# Nanobody recognition of a HigA2-like helix-turn-helix protein

The target was a HigA2-like helix-turn-helix domain-containing protein, possibly represented here by a single domain.

Target sequence: MASAVKKLKCGTSMERALNKRAADKVCDGVKKRLRNAIVAEIADKGYTNSEVCSMTCVPSSRVRELKEKQGDGFQLETLLRMAITLKLDVEMVAFWNHDVIKARVKIS

Starting nanobody (VHH, 126 residues): EVQLVESGGGLVQPGGSLRLSCAASGRTFNVDDMAWYRQAPGKGRELVAGITDGGSTNYADSVKGRFTISRDNAKNTLYLQMNSLRPEDTAVYYCAAGSWIGDDPRIFKERDMDYWGQGTLVTVSS

Folding the sequences together gives this model.
């Protein structure tokens, strides 16, 4: 009885793959938003890579990588920590609305 | 703050074409989804077409095949190409943008749009 129920509930590898893909897209979008806001703040304030390093404890070479278009090797936690230490205000929410996940990151 | 400014509205005869533009400025990194809404006199505002940051689109049934939404993210500009215009397309057209992250064009709800333009009038009349 328990095994049969588990097999029925756990047997849709397609559902698991689709859910993971949806979540990954949301996470990638959040990372993109954070990266873009950080780069915009650095440019707006005129910070050097060394000044960013001092503020965020992220090495200057990594700050340079962040500024590159394809420098997307940063983890979400690192991007959030950078935003906080640059004193950006970050609002983050994520929830399901019916069958679609929604997320929002507002940075000011 | 994000500001949206529409342009391209006007008077056109049935069967004609117009292209609407919407320029976004300010903190545009907060913008993800963009959409066109319209409001005819005495009616509620309705979705015309929406487009995600990734380019996925959704159209109202009444405009499918006639209207094309597109965006240029480098210019922070949203477009609506309107062909084969009909008198029932007469309305004020609004540009809208949301800060919600996602690539699912099925969810362009008016209440989820954080930023709105002033609107541009499109009149389709003989």
């Amino acid at each position: 009885m328990a095994s049969a129920v588990k097999k029925l509930k756990c047997g849709t590898s397609m559902e698991r793959a689709l859910n993971k893909r949806a979540a990954d897209k949301v996470c990638d979008g959040v990372k993109k938003r954070l990266r873009n806001a950080i780069v915009a703040e650095i440019a707006d304030k005129g910070y050097t890579n060394s000044e960013v390093c001092s503020m965020t404890c992220v090495p200057s070479s990594r700050v340079r990588e962040l500024k590159e278009k394809q420098g997307d090797g940063f983890q979400l936690e690192t991007l959030l920590r950078m935003a906080i230490t640059l004193k950006l205000d970050v609002e983050m929410v994520a929830f399901w609305n019916h069958d679609v996940i929604k997320a929002r990151v507002k940075i000011s | 703050e994000v500001q949206l400014v529409e342009s391209g509205g006007g008077l056109v005869q049935p069967g004609g074409s117009l292209r609407l533009s919407c320029a976004a400025s300010g903190r545009t990194f907060n913008v993800d989804d963009m959409a066109w809404y319209r409001q005819a006199p005495g009616k509620g505002r309705e979705l015309v077409a929406g487009i995600t940051d990734g380019g996925s689109t959704n159209y109202a049934d009444s405009v499918k095949g006639r209207f094309t939404i597109s965006r240029d993210n480098a210019k922070n500009t949203l477009y609506l190409q309107m062909n084969s215009l009909r008198p029932e397309d007469t309305a004020v057209y609004y540009c809208a943008a949301g800060s919600w992250i996602g690539d699912d064009p099925r969810i362009f709800k008016e209440r989820d749009m954080d930023y709105w333009g002033q609107g541009t009038l499109v009149t389709v009349s003989s």

The site on the target combined a helical face, including Gly29, Val30, Arg33, Asn36 and Ala40, with a strand surface comprising Phe95 and Val100 through Ser108. Numbering is sequential along each chain and follows no antibody scheme. All structures and binding effects described here were model predictions, and experiments might show otherwise. Each variant was made from the best design so far, called the parent, and compared with it.

## 1. S99I + W100I + D114A

In the binder's CDR3, Ser99 made a backbone hydrogen bond to target Arg33, Trp100 lay against target Phe95 and Lys102 through Arg104, and Asp114 formed salt bridges with target Arg104 and Lys106. The variant ranked lower. It could not be placed reliably on the target. Loss of the acidic side chain was a plausible cause, though the three effects were inseparable.

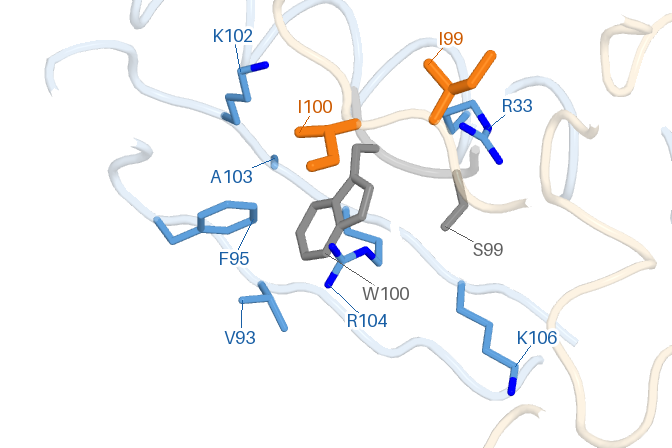
W100I and S99I near target Arg33, Phe95 and Arg104, with old side chains gray, new ones orange and target residues blue. Here and below, any dashes link polar atoms that lie close in one sampled model; the text goes by what most predictions agree on, which may be fewer bonds.

## 2. V31N

Val31 in CDR1 only grazed target Arg33. With asparagine there, predicted affinity was lower, and the binding geometry was uncertain. So marginal a contact did not explain the loss.

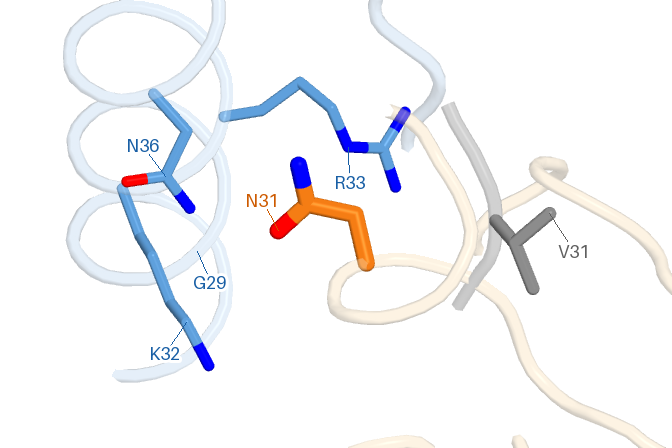
V31N, overlaid on the parent's pose, near target Lys32, Arg33 and Asn36.

## 3. N30V + D32P + S99A

All three binder positions engaged target Arg33, Asn30 and Ser99 through backbone hydrogen bonds and Asp32 through a salt bridge. Asn30 also bonded to the backbone of target Ile107. The combination was computed to be strongly unfavorable and gave no dependable pose. Removing three polar side chains, with proline also constraining CDR1, may have dismantled this network.

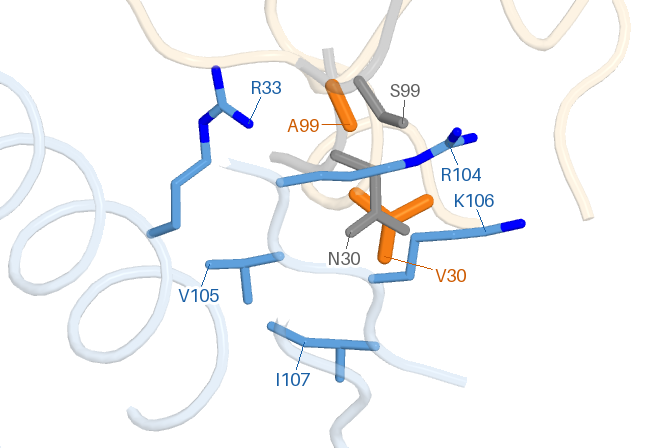
S99A and N30V beside target Arg33, Lys106 and Ile107.

## 4. I101W

Binder Ile101 in CDR3 sat between the target's helix (Gly29, Val30, Arg33) and strand (Ala103, Val105), pairing backbones with Ala103. Tryptophan left the ranking about the same and was not adopted. The ring additionally reached target Val26 and Arg104, but binder Phe29, Asn30 and Ser99 lost their backbone hydrogen bonds to target Arg33. The extra packing may have been offset by these losses.

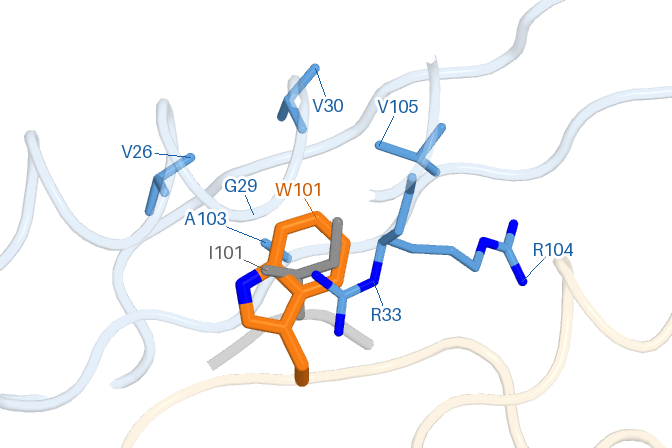
I101W among target Val26, Val30, Arg33, Ala103 and Val105.

## 5. I101A

The same isoleucine, spanning helix and strand, was shortened to alanine. This variant ranked lower, with no well-defined binding mode. A methyl group probably could not fill the nonpolar space that both isoleucine and tryptophan occupied.

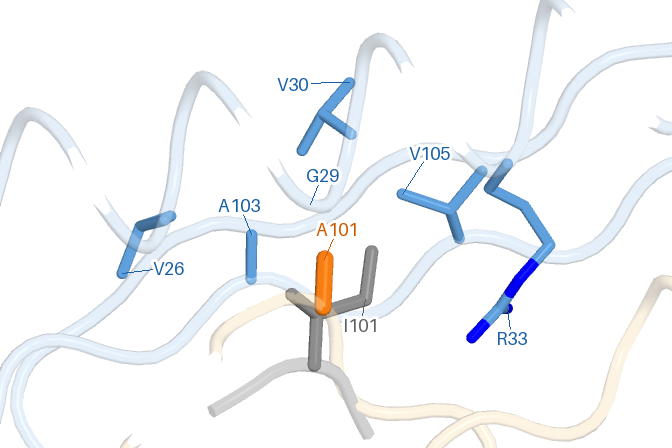
I101A among target Gly29, Val30, Ala103 and Val105.

## 6. N30E + V31A + I107W

Binder Asn30 hydrogen-bonded to target Arg33 and Ile107, while binder Val31 and the binder's own Ile107, in CDR3, brushed target Arg33 and Val100, respectively. Predicted affinity was essentially unchanged, and the parent was retained. Trp107 rested against target Val100 and Lys102, but Glu30 lost the hydrogen bonds and Ala31 made no lasting contact. Binder Arg27 and Ser99 also lost some packing. Gains in CDR3 may have balanced the losses.

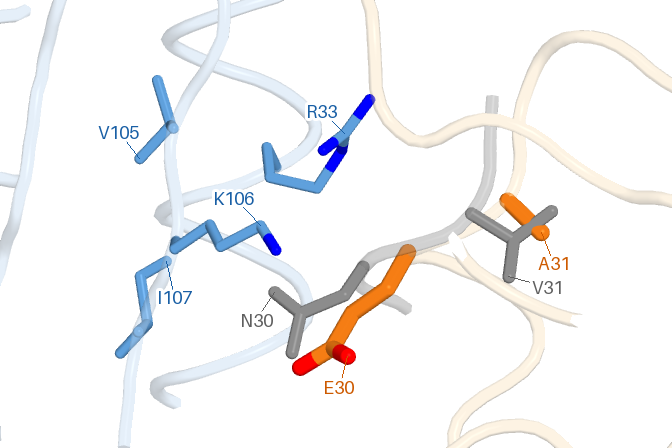
N30E and V31A near target Arg33, Lys106 and Ile107.

## 7. D32W + W100E + R106N

Binder Asp32 paired with target Arg33, Trp100 covered the strand surface around target Phe95, and Arg106 in CDR3 had no stable partner. The variant ranked far lower and lacked a reliable pose. Breaking a salt bridge and placing a carboxylate beside an aromatic ring could both have contributed.

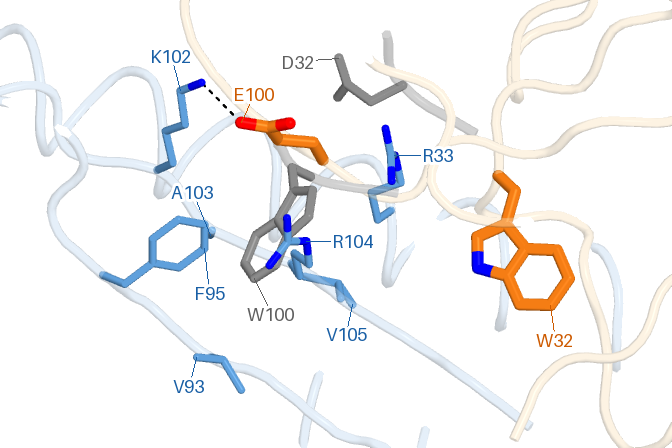
W100E and D32W with target Arg33, Phe95, Lys102 and Arg104.

## 8. F29Q + I101Q + R106W

Phe29 in CDR1 rested on target Asn36, Ala37, Ala40 and Ile107. Binder Ile101 spanned helix and strand, and binder Arg106 made no persistent contact. Predicted affinity was much lower, and the model found no convincing arrangement. Polar glutamines probably suited the two largely hydrophobic patches poorly, although an effect of R106W could not be excluded.

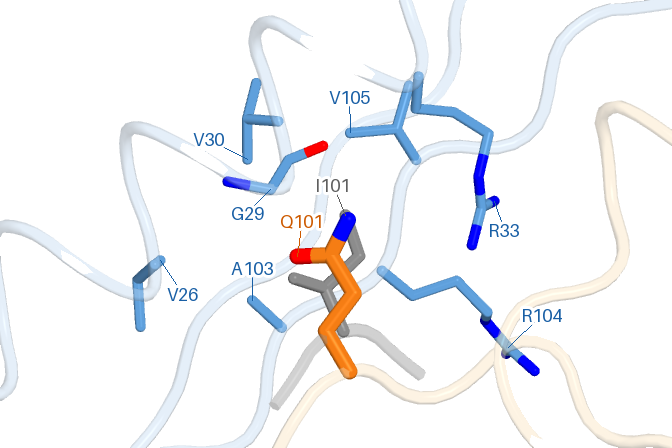
I101Q among target Val30, Arg33, Ala103 and Val105.

## 9. R111E

Arg111 in CDR3 had no lasting contact with the target. Reversing its charge was computed to be favorable, and the variant became the parent. Glu111 found no partner either, and binder Ser99 lost its packing against target Lys106, so direct contacts did not explain the gain. Longer-range attraction to a site rich in lysine and arginine was one possibility.

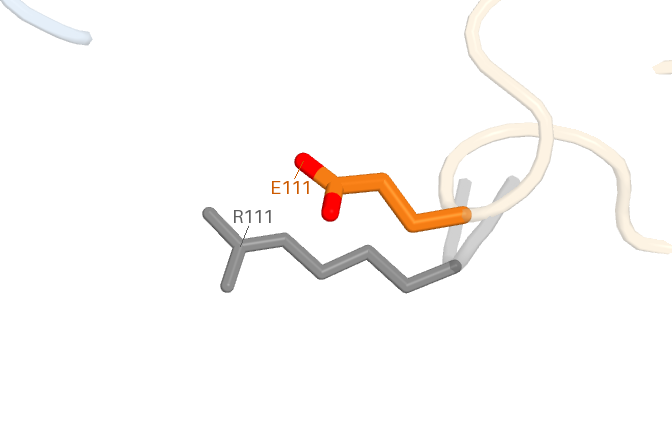
R111E, with no target residue close enough to be drawn.

## 10. N30D + K109R + D112F

Binder Asn30 contacted target Arg33, Lys106 and Ile107. In CDR3, Lys109 had no regular partner, whereas Asp112 formed a salt bridge with target Lys102. The variant ranked far below the new parent, and its placement was uncertain. Phenylalanine cannot form the ion pair, and aspartate lacks asparagine's side-chain hydrogen-bond donor; either might have mattered.

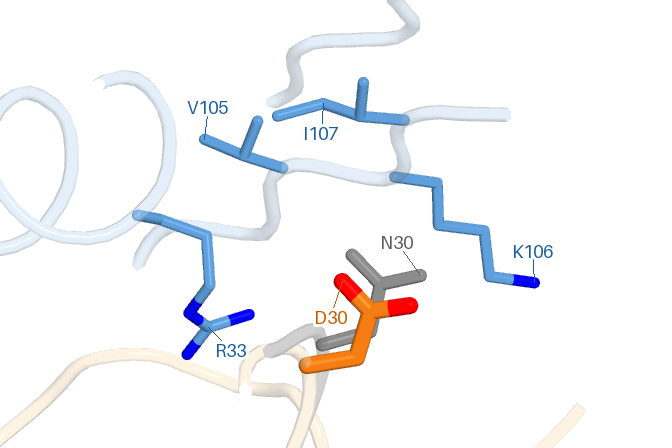
N30D beside target Arg33, Lys106 and Ile107.

## 11. R27S + V31E + D32Y

Within CDR1, Arg27 leaned on target Ser108, Val31 skimmed target Arg33, and Asp32 paired with that arginine. Predicted affinity was lower. Glu31 took over the salt bridge and hydrogen-bonded to target Asn36, but Ser27 and Tyr32 were disengaged, and binder Phe29 lost its hold on target Ala37, Ala40 and Ile107. The new contacts, including others from binder Asn30 and Ile101, apparently did not compensate.

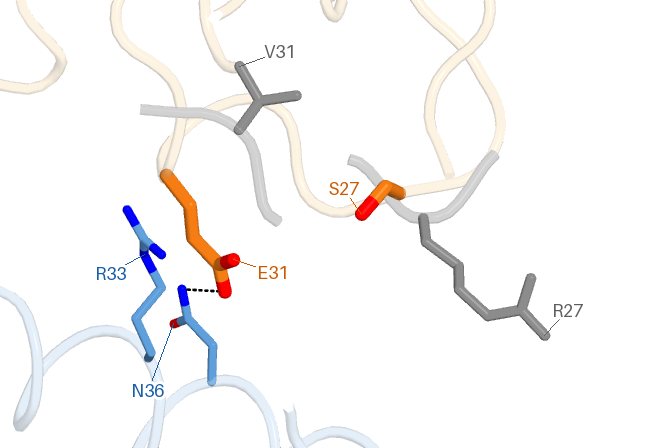
V31E and R27S with target Arg33 and Asn36, the parent overlaid on the variant's pose.

## 12. R27Y + D32W + D114A

Binder Arg27 touched target Ser108, while Asp32 and Asp114 formed salt bridges to target Arg33 and Arg104, respectively. Replacing all three was computed to be highly unfavorable. No trustworthy pose emerged, but removing acidic partners from both helix and strand offered a likely explanation.

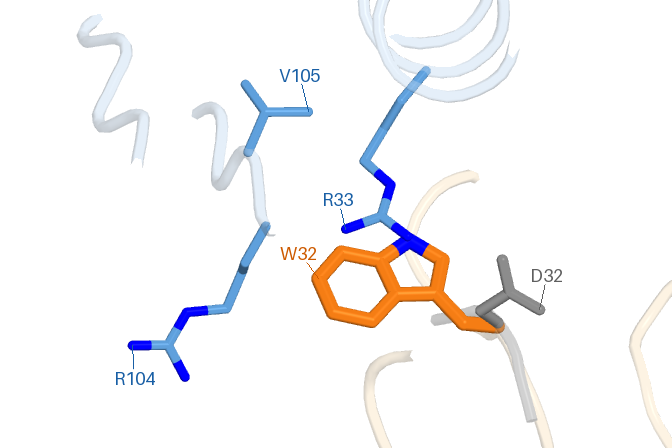
D32W, overlaid on the parent's pose, near target Arg33, Arg104 and Val105.

## 13. F29I + S99H + D104E

Binder Phe29 covered the patch around target Ala37 and Ala40, Ser99 contacted target Arg33 and Arg104, and Asp104 in CDR3 lightly touched target Val100. The variant ranked much lower, with its geometry unresolved. Loss of the flat ring or crowding by histidine might have been responsible, but neither was tested alone.

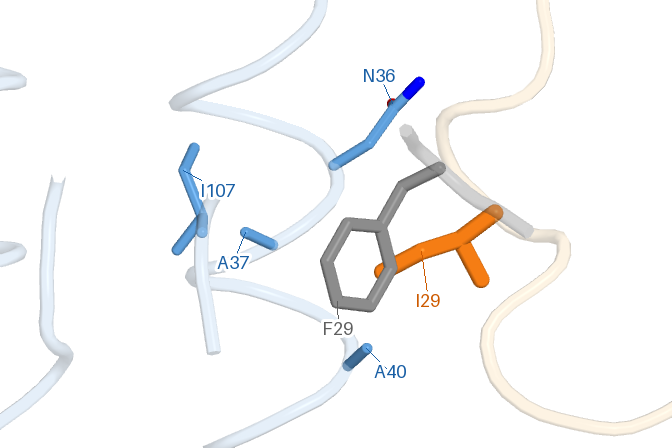
F29I against target Asn36, Ala37, Ala40 and Ile107.

## 14. W100I

Binder Trp100 lay across target Phe95, Lys102, Ala103 and Arg104. Isoleucine gave comparable predicted affinity, so the parent stayed. Ile100 kept all these partners except Ala103. Binder Ser99 gained a backbone pairing with target Val105, and packing on target Val105 and Lys106 increased, while binder Asp112 lost its salt bridge. The large ring thus seemed dispensable, suggesting that variant 1 had suffered from its other mutations.

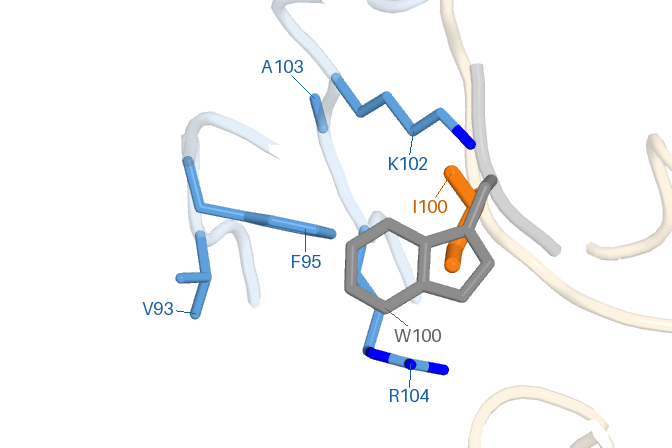
W100I beside target Phe95, Lys102, Ala103 and Arg104.

## 15. R27Y + V31E + Y115E

Binder Arg27 rested against target Ser108, while Val31 and the CDR3 residue Tyr115 made glancing contacts with target Arg33 and Lys106, respectively. Predicted affinity was far lower, and no pose was secure. These modest contacts did not account for the drop, but added negative charge was evidently no guarantee of improvement.

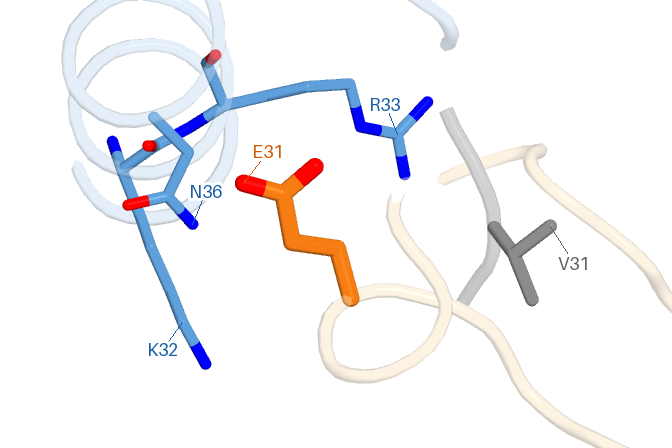
V31E, overlaid on the parent's pose, near target Lys32, Arg33 and Asn36.

## 16. F29Y + W100I + K109A

Binder Phe29 lay against the target's helix and Ile107, Trp100 covered the patch at target Phe95, and Lys109 made no sustained contact. The variant ranked higher, and all three mutations were carried forward alongside R111E. Tyr29 preserved the ring's packing and added a hydrogen bond to the backbone of target Ile107. The strand contacts gained in variant 14 reappeared, now without loss of the binder's Asp112 salt bridge, and Ala109 remained unengaged. Since W100I alone had been neutral, the benefit plausibly came from the hydroxyl, the removed positive charge or the combination.

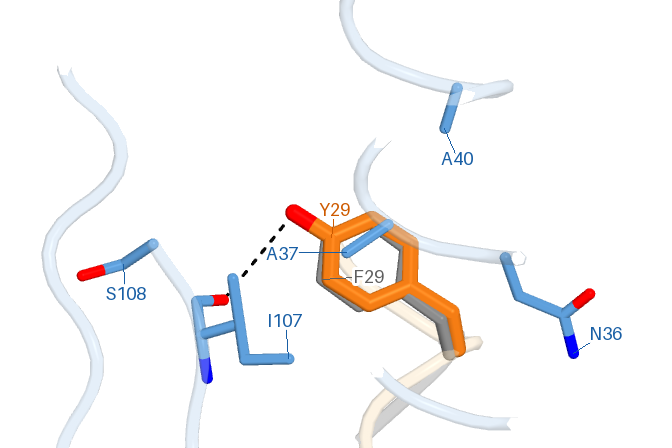
F29Y with target Asn36, Ala37, Ala40, Ile107 and Ser108.

## 17. R106G

Binder Arg106, which had no stable target partner, was replaced by glycine. The ranking hardly moved, and the mutation was not kept. Gly106 was equally uninvolved, so removing a positive charge did not help at every position.

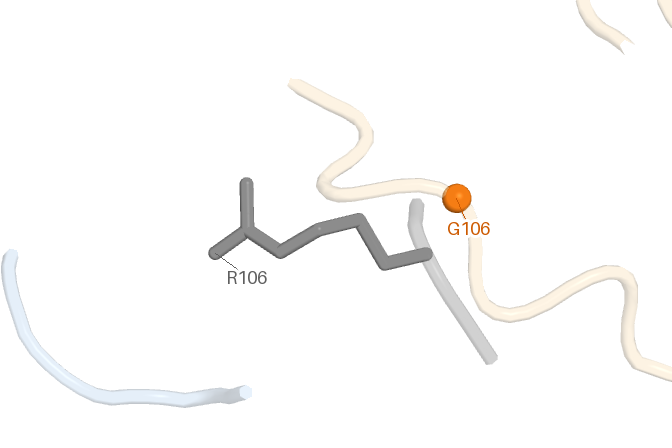
R106G, with no target residue near enough to appear.

## 18. G98S

Gly98 near the start of CDR3 made no consistent contact with the target. Predicted affinity was higher with serine, and this variant became the parent. Ser98 gained no target contact to explain the result. Because serine allows fewer backbone conformations than glycine, it may have steadied the adjoining binder residues 99 to 101.

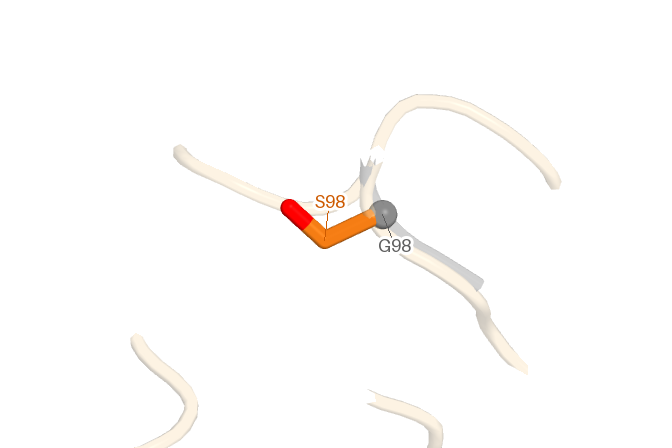
G98S, with no target residue within drawing range.

## 19. V31I

Binder Val31, at the fringe of target Arg33, was enlarged to isoleucine. The mutation was computed to be roughly neutral and was not retained. Ile31 made the same faint contact. Together with V31N, this suggested that a branched nonpolar residue suited CDR1 here better than a polar amide.

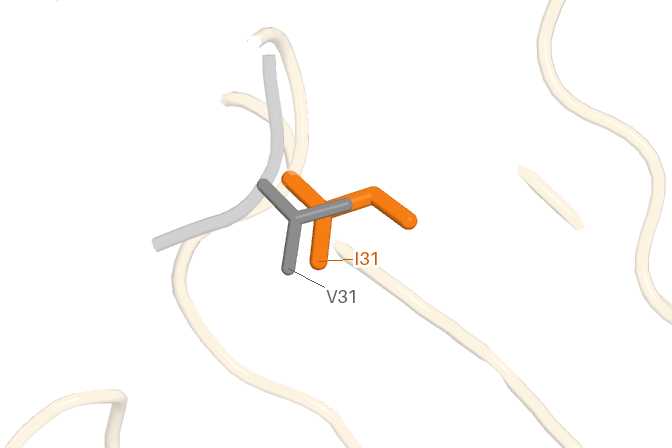
V31I, with no target residue close enough to be shown.

## The final design and what the target favored

The best design carried F29Y + G98S + W100I + K109A + R111E. It ranked far higher than the starting nanobody, and its interface was predicted with confidence.

Final sequence: EVQLVESGGGLVQPGGSLRLSCAASGRTYNVDDMAWYRQAPGKGRELVAGITDGGSTNYADSVKGRFTISRDNAKNTLYLQMNSLRPEDTAVYYCAASSIIGDDPRIFAEEDMDYWGQGTLVTVSS

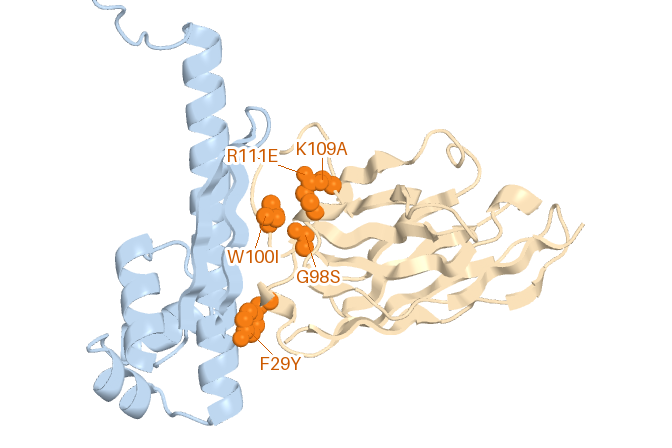
The final complex, with the target pale blue, the binder pale orange and side chains that differ from the start as orange spheres.

The predictions favored hydrophobic anchors surrounded by hydrogen bonds and acidic side chains. Binder position 29 suited an aromatic ring over target Ala37 and Ala40, with tyrosine also reaching the backbone of target Ile107. Binder position 101 needed nonpolar bulk between helix and strand, and position 100 accepted isoleucine or tryptophan beside target Phe95. Binder Asn30 and Ser99 linked target Arg33 and the strand through hydrogen bonds. In the final model, binder Asp32, Asp53 and Asp103 paired with target Arg33, Lys32 and Lys25, respectively, while Asp112 met target Lys102 and Asp114 met target Arg104 and Lys106. Outside the direct contacts, binder Ser98 and Glu111 were each favorable as single mutations.

The predictions argued against alanine at binder position 101 and asparagine at 31. Combined mutations also suggested, less directly, avoiding polar replacements of the anchors, bulky residues at 99, and loss of Asp32 or Asp114. Although the site was basic, the predicted value of making the binder more negative appeared to depend on where the change was made.